The starting design is a nanobody that sits against the bacterial Killer protein using all three CDR loops and a little of its framework.

Target sequence: MIKSFKHKGLKQLFEKGITSGVLAQDAERINDRLQAIDAANEIGELNRQIYKLHPLKGDREGYWSITVRANWRITFQFINGDAYILNYEDYH

Starting nanobody: QLQLVESGGGLVQAGGSMRLSCAASGSVTDYMDGWHRQAPGKQRELVAAIVYSFAWYDDSVKGRFTISRDNTKNTVYLQMNSLKVEDTAVYYCARIVLDIEGFAYWGQGTQVTVSS

Predicted structure:
Amino acid sequence: MIKSFKHKGLKQLFEKGITSGVLAQDAERINDRLQAIDAANEIGELNRQIYKLHPLKGDREGYWSITVRANWRITFQFINGDAYILNYEDYH
Amino acid sequence: QLQLVESGGGLVQAGGSMRLSCAASGSVTDYMDGWHRQAPGKQRELVAAIVYSFAWYDDSVKGRFTISRDNTKNTVYLQMNSLKVEDTAVYYCARIVLDIEGFAYWGQGTQVTVSS
């Protein structure tokens, strides 16, 4: 289950269906990925080709990334079936 | 607390194989384990990770390297096949506690040298 957000636009979309905090063209893709993260019991369930699931490095060891579009990623900690600190980032 | 000790590194010819081991002390059960490498003049990079039954590989090693874990020995392995000169690096194992704090334990590293 999703337990916390860093990005307010993701939180509003997930909890209330409010799309104003994300690009309208991405809202459906973001919501689909948020639903998948919420439903996952193990990180390997998010290993879908279009997500390009990968672990983060350095000061974000223990975090994961999945791709929404181009360089835009949803990042999160995943602990015992729960996801924390969800953020939405442009990855360079 | 928890200590990690790498072993199995050394000199190997290109095309050869090598198996690294990372023995852990302690009894904590929920980890993400990884193998990182750092070549001279380069940043440390994650090459393989394992969490429960899920294994992830960097594209540069996919199909050549296999990460595995033996929970009865509290040991993480990296089987490296079809080694290339560019695989030459110091290899570190890391273990990340799966909790909100995400504390990481690191080994001291083991040198892998691949000669042509």
């Amino acid at each position: 289950m999703i337990k916390s957000f860093k990005h307010k636009g993701l939180k509003q979309l997930f909890e209330k269906g409010i799309t104003s905090g994300v690009l309208a063209q991405d809202a459906e893709r973001i919501n689909d990925r948020l639903q998948a993260i919420d439903a996952a019991n193990e990180i390997g369930e998010l290993n879908r080709q279009i997500y390009k699931l990968h672990p983060l490095k350095g000061d974000r060891e223990g975090y994961w990334s999945i791709t929404v579009r181009a360089n835009w990623r949803i990042t999160f900690q995943f602990i015992n079936g729960d996801a924390y600190i969800l953020n939405y980032e442009d990855y360079h | 607390q928890l200590q990690l000790v790498e072993s199995g590194g050394g000199l190997v010819q290109a095309g050869g194989s090598m198996r690294l081991s990372c023995a852990a002390s302690g009894s904590v059960t929920d980890y993400m384990d990884g193998w990182h490498r750092q070549a001279p003049g380069k940043q440390r990079e994650l090459v393989a990770a394992i969490v429960y039954s899920f294994a992830w590989y960097d594209d540069s090693v996919k199909g050549r390297f296999t990460i595995s874990r033996d929970n009865t020995k509290n040991t993480v392995y990296l089987q490296m096949n079809s080694l290339k000169v560019e695989d030459t690096a110091v290899y570190y194992c890391a273990r990340i506690v799966l909790d909100i704090e995400g504390f990481a334990y690191w080994g001291q590293g083991t040198q892998v040298t691949v000669s042509s």

All structures and effects on binding described here are computed, not measured. Residues are numbered sequentially along each chain, not by an antibody scheme.

In CDR2, F54 nestles among target I43, G44, N47, L53 and W64, while binder W56 rests on target H54 and P55. Binder M32 and V51 also lean on target W64, and framework L46 meets target P55. CDR3 reaches target E61, G62 and Q77. Each step mutates the best design so far, called the parent sequence.

Step 1 combines F54→Y, at the ring beside target I43 and W64, with I96→Y, where isoleucine lies against target E61 and G62. Provided both are present, the binder's hold is predicted to loosen greatly. No reliable bound arrangement emerges. Either larger side chain might crowd its site, but their effects cannot be separated.

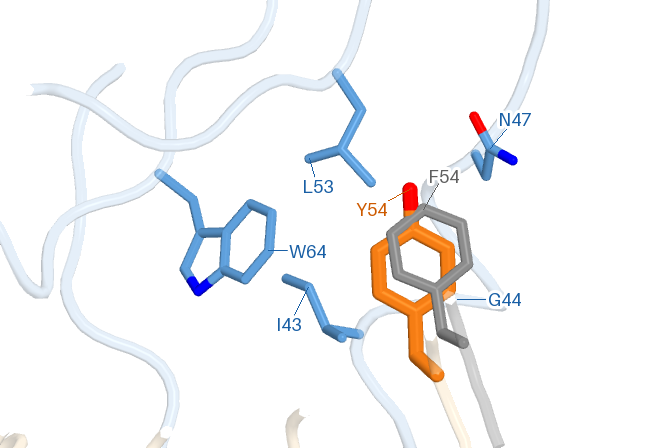
F54→Y, with the old side chain gray, the new one orange, and target I43, G44, N47, L53 and W64 blue. Only one of the repeated predictions is pictured each time, with dashes for its possible hydrogen bonds; a bond that most other predictions lack is treated as absent in the text.

Step 2 changes that same phenylalanine alone, as F54→H. There is reason to expect much weaker binding. The variant cannot be placed with confidence; a smaller, more polar ring probably suits the greasy side chains of target I43, L53 and W64 less well.

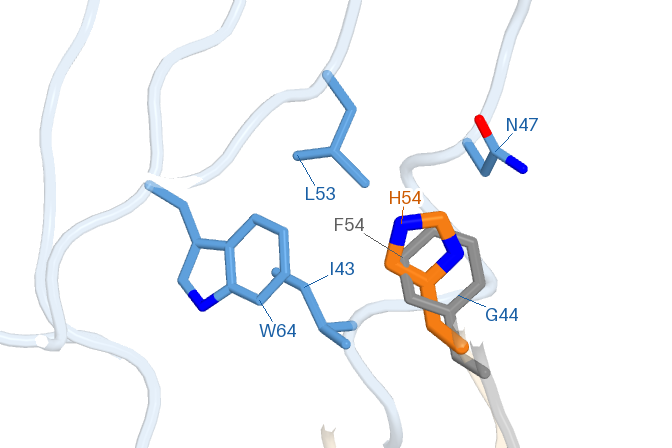
F54→H among target I43, G44, N47, L53 and W64.

Step 3, I100→A, shortens a CDR3 residue whose backbone hydrogen-bonds to target Q77. In this variant, predicted recognition of the target is poorer. Its contacts are uncertain, but since alanine offers the same backbone, the loss suggests that the side chain matters too.

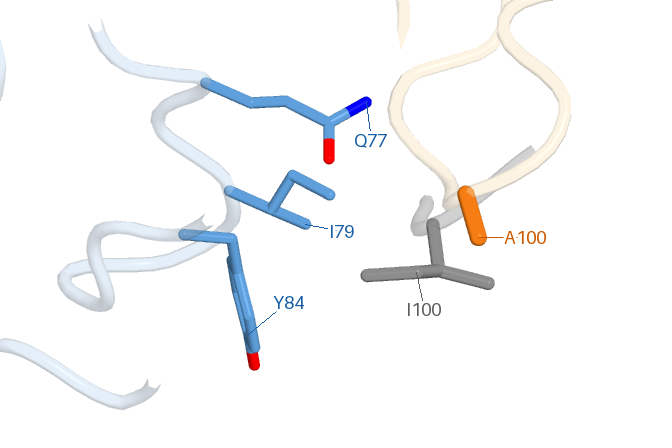
I100→A near target Q77, I79 and Y84.

Step 4 makes M32→L in CDR1, where methionine touches target W64. The binder with leucine is a weaker predicted hit than the parent sequence. It finds no well-defined position, perhaps because branched leucine cannot follow the indole surface as flexible methionine does.

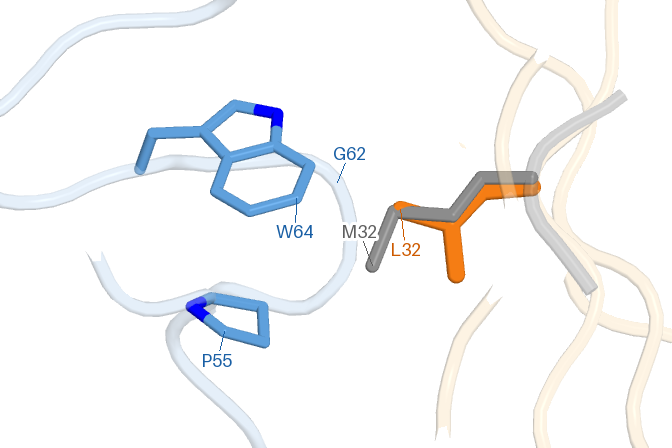
M32→L near target P55, G62 and W64.

Step 5 pairs F54→G with I96→H, changing the residues that face target W64 and E61, respectively. With both in place, the modelled hold loosens sharply. There is no dependable structure to inspect. Removing the phenyl ring plausibly leaves a gap, though the histidine may share the blame.

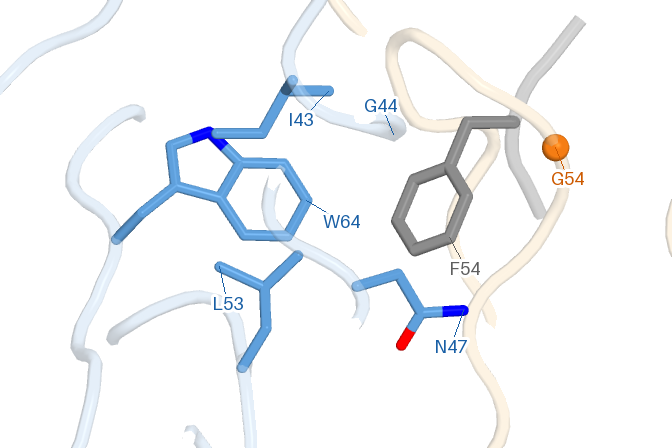
F54→G laid onto the earlier design's pose, with target I43, G44, N47, L53 and W64.

Step 6, W56→M, replaces the indole lying on target H54 and P55. Binding is expected to be far weaker. The new contacts are unresolved, but a thin chain presumably covers those two rings less well than a broad, flat one.

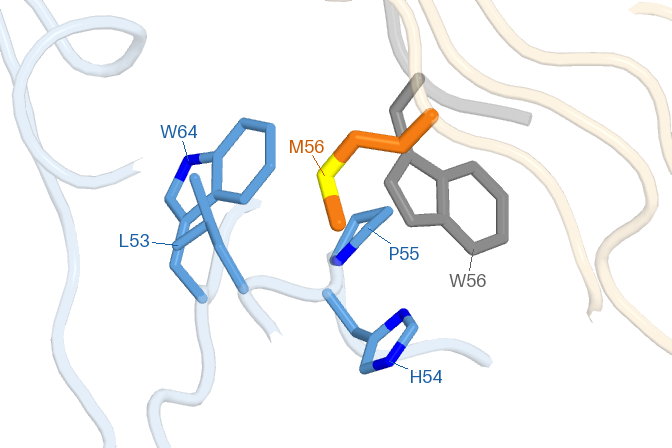
W56→M beside target L53, H54, P55 and W64.

Step 7 puts F54→K at the site around target I43 and W64, and D99→M where aspartate only grazes target Q77 and I79. In this variant, computed recognition is far poorer. No convincing complex forms. Burying a charge among nonpolar groups is a likely cost, although lysine is not tested alone.

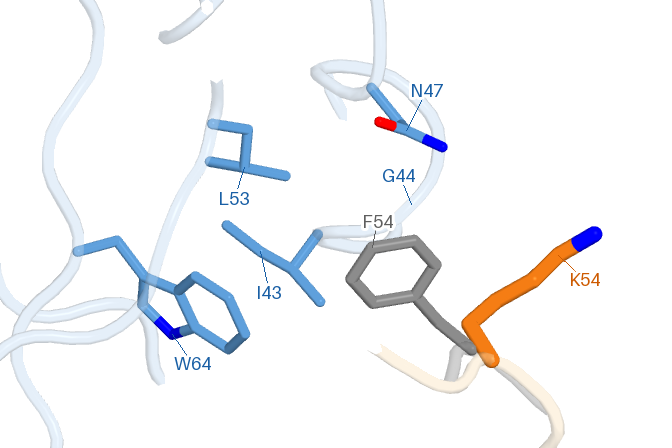
F54→K laid onto the earlier design's pose, with target I43, G44, N47, L53 and W64.

Step 8, I96→A, trims the side chain resting on target E61 and G62. This binder is a much weaker predicted hit than the parent sequence. Its placement is uncertain, and a lone methyl group probably falls short of that target loop.

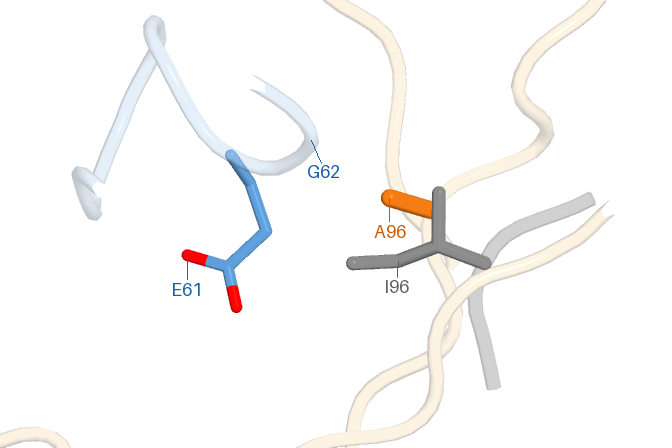
I96→A opposite target E61 and G62.

Step 9 joins V51→Y, at a contact with target W64, to D99→F, on the fringe of target Q77 and I79. Provided both are present, the hold is expected to loosen. No clear binding mode appears, and either new ring could be too bulky.

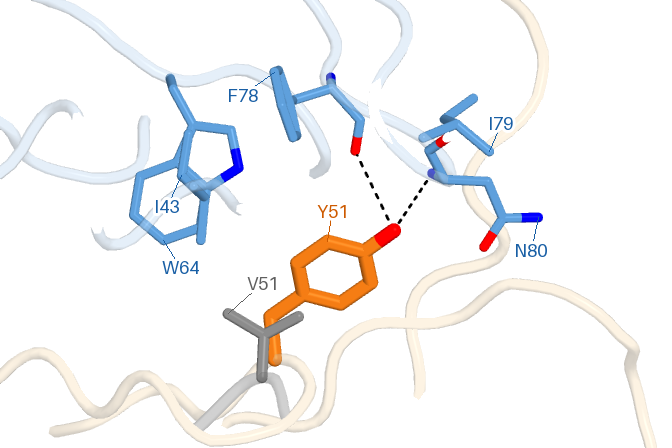
V51→Y near target I43, W64, F78, I79 and N80.

Step 10 makes I100→L, at the backbone contact with target Q77. There is reason to expect binding that is neither stronger nor weaker, and the parent sequence stays. Leucine settles against target Y84. Taken with the alanine result, this suggests that nonpolar bulk matters here more than exact branching.

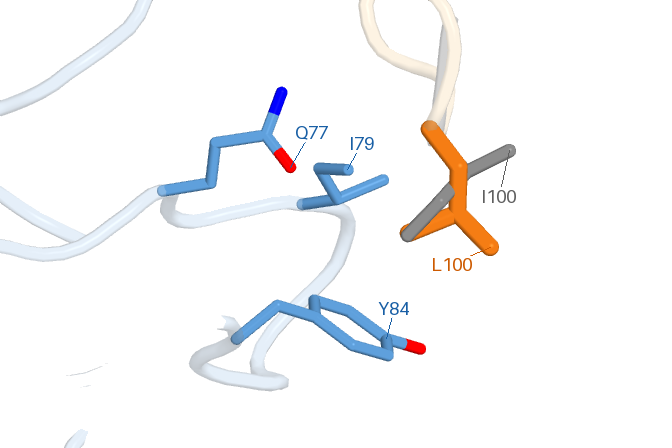
I100→L near target Q77, I79 and Y84.

Step 11, E101→P, alters a CDR3 residue with no consistent target contact. Predicted recognition is better, and this variant becomes the parent sequence. Proline lies against target Y63. Elsewhere, binder D30 meets target I79, binder W56 hydrogen-bonds to the backbone of target L53, and the backbone of binder L98 bonds to target Q77. Proline may stiffen the loop in a useful shape, and removing a negative charge near target E61 may also help.

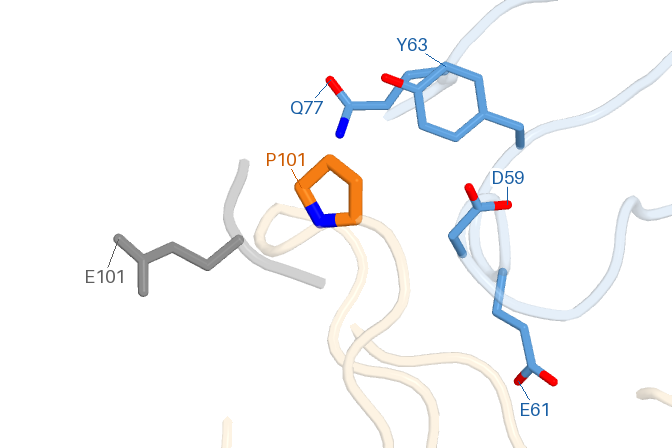
E101→P, with the old binder laid onto the new pose, near target D59, E61, Y63 and Q77.

Step 12 makes V51→Y alone, where valine now just brushes target I43 and W64. The binder with tyrosine is a far weaker predicted hit than its parent. No trustworthy arrangement results, suggesting that even this lightly engaged position lacks room for a large ring.

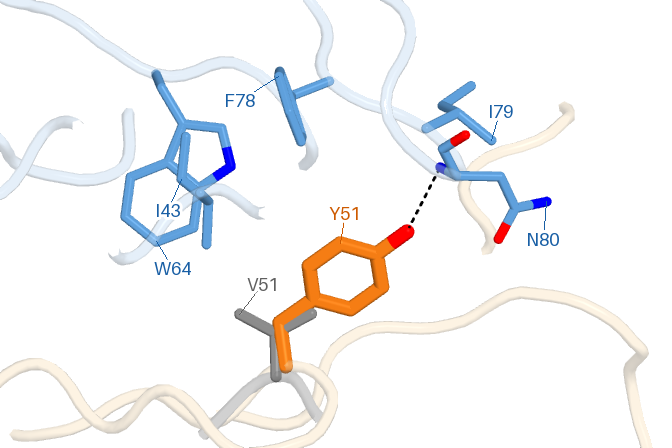
V51→Y beside target I43, W64, F78, I79 and N80.

Step 13, G102→E, changes a glycine that shares a main-chain hydrogen bond with target E61. With glutamate present, the modelled hold loosens greatly. The contacts cannot be assigned, but repulsion from target D59 and E61 is a reasonable explanation.

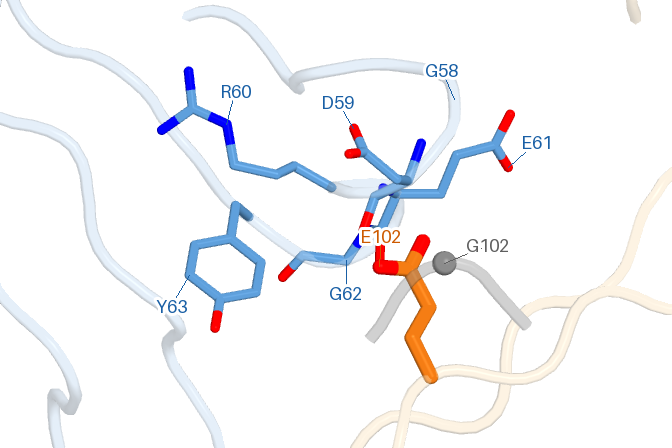
G102→E laid onto the earlier design's pose, along target G58 to Y63.

Step 14 makes W56→Y, where tryptophan covers target H54 and P55 and bonds to the backbone of target L53. Binding is expected to be much weaker. The variant has no settled position. Since methionine also fares badly, the site seems to favor the indole's particular size and shape, and possibly its NH donor.

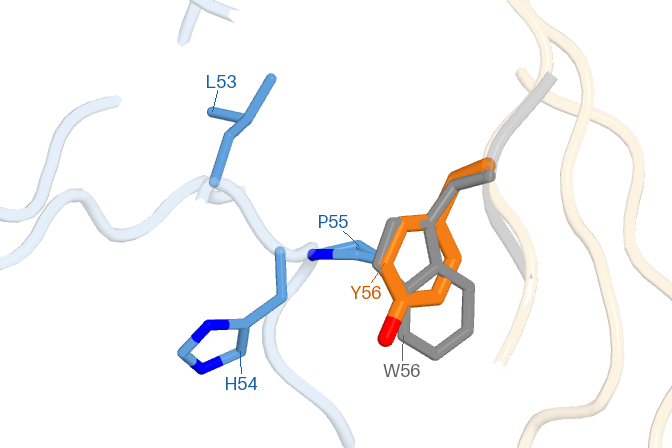
W56→Y beside target L53, H54 and P55.

Step 15 is Y52→L. This tyrosine hydrogen-bonds to target N80 in the starting design but has no lasting contact in the parent sequence. In the leucine variant, computed recognition is better, and the mutation is carried forward. Leucine rests on target E42, probably against the nonpolar stem of that side chain.

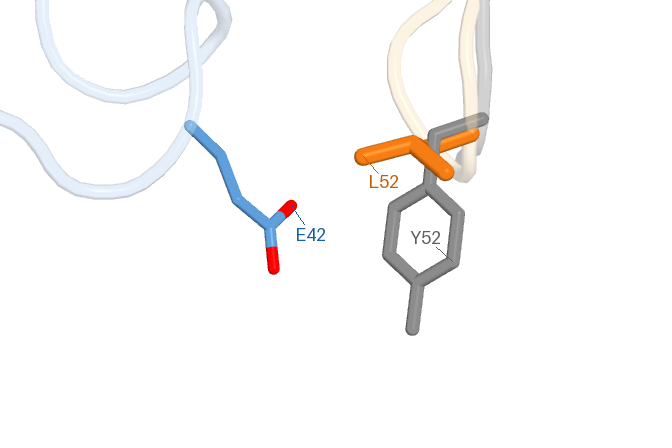
Y52→L beside target E42.

Step 16 combines G102→N, at the main-chain bond to target E61, with A104→R, where alanine has no regular partner. This binder is a stronger predicted hit and becomes the parent sequence. Asparagine hydrogen-bonds to the backbone of target E61, while arginine lies along that glutamate and forms a salt bridge with it.

Other contacts shift: binder V51 meets target I43, binder I100 meets target Y84, binder D99 takes over from L98 in bonding to target Q77, and binder P101 leaves target Y63. Charge complementarity may explain the gain, though neither mutation can be credited alone. Position 102 evidently need not be glycine.

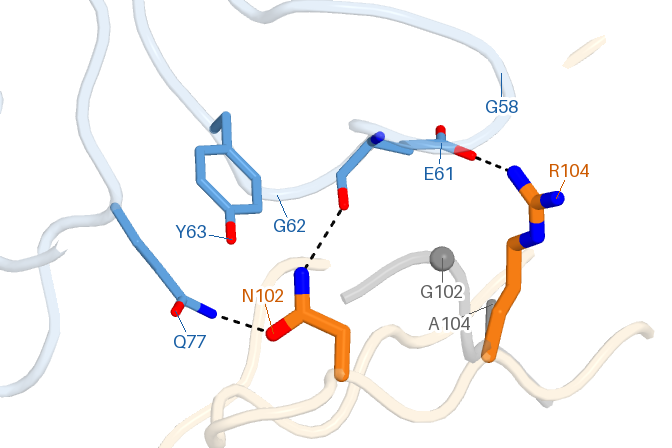
G102→N and A104→R, with the old binder laid onto the new pose, near target G58, E61, G62, Y63 and Q77.

Step 17, F54→L, replaces the ring still seated among target I43, G44, N47, L53 and W64. Provided leucine is present, the hold is predicted to loosen greatly. Leucine keeps target I43, N47 and W64 but misses G44 and L53, and binder L46 leaves target P55. Binder V51 gains target W64, and target K57 gains a contact with binder W56 and a salt bridge with binder D58. These apparently cannot make up for an underfilled site.

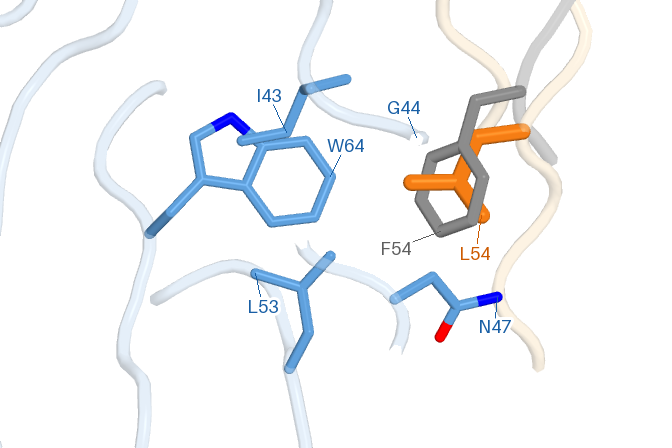
F54→L among target I43, G44, N47, L53 and W64.

Step 18 couples F54→H, at that same site, with D30→H, where aspartate touches target I79. There is reason to expect weaker binding. Binder H30 reaches target I79 and N80, and binder H54 keeps all of phenylalanine's neighbors, so contacts alone do not explain the decline. The cost of burying a polar ring would fit both this result and step 2.

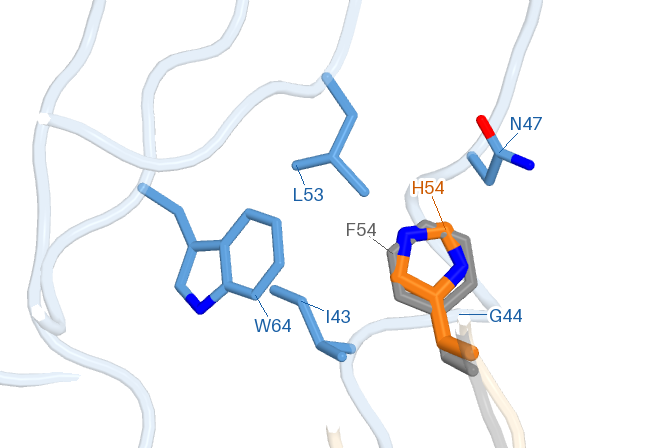
F54→H surrounded by target I43, G44, N47, L53 and W64.

The best design overall comes from step 16 and carries Y52→L, E101→P, G102→N and A104→R. It is predicted to bind far better than the start, with moderate confidence in the modelled interface.

Final nanobody: QLQLVESGGGLVQAGGSMRLSCAASGSVTDYMDGWHRQAPGKQRELVAAIVLSFAWYDDSVKGRFTISRDNTKNTVYLQMNSLKVEDTAVYYCARIVLDIPNFRYWGQGTQVTVSS

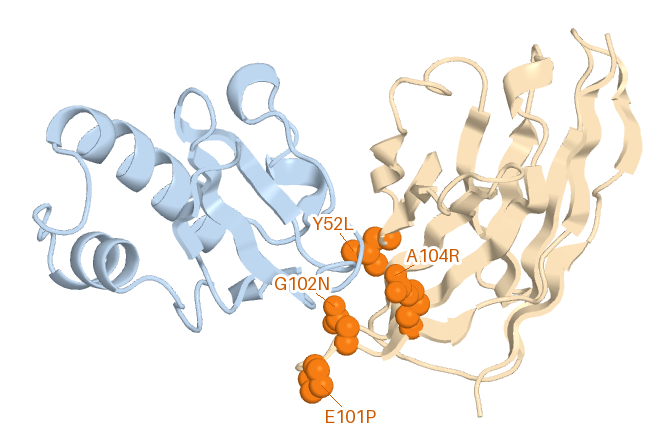
The whole final complex, with the target pale blue, the binder pale orange, and side chains that differ from the start as orange spheres.

Against this target, the predictions favor a binder built around two CDR2 aromatics: phenylalanine at 54 for the patch lined by target I43, L53 and W64, and tryptophan at 56 over target H54 and P55. Around them, the binder does best with methionine at 32, compact valine at 51, leucine at 52, isoleucine at 96, and isoleucine or leucine at 100. In CDR3, the predictions also favor proline at 101, and asparagine at 102 together with arginine at 104 to engage target E61. They disfavor smaller or more polar replacements at binder 54, loss of the indole at 56, trimming 96 or 100 to alanine, a bulky ring at 51, and a negative charge at 102.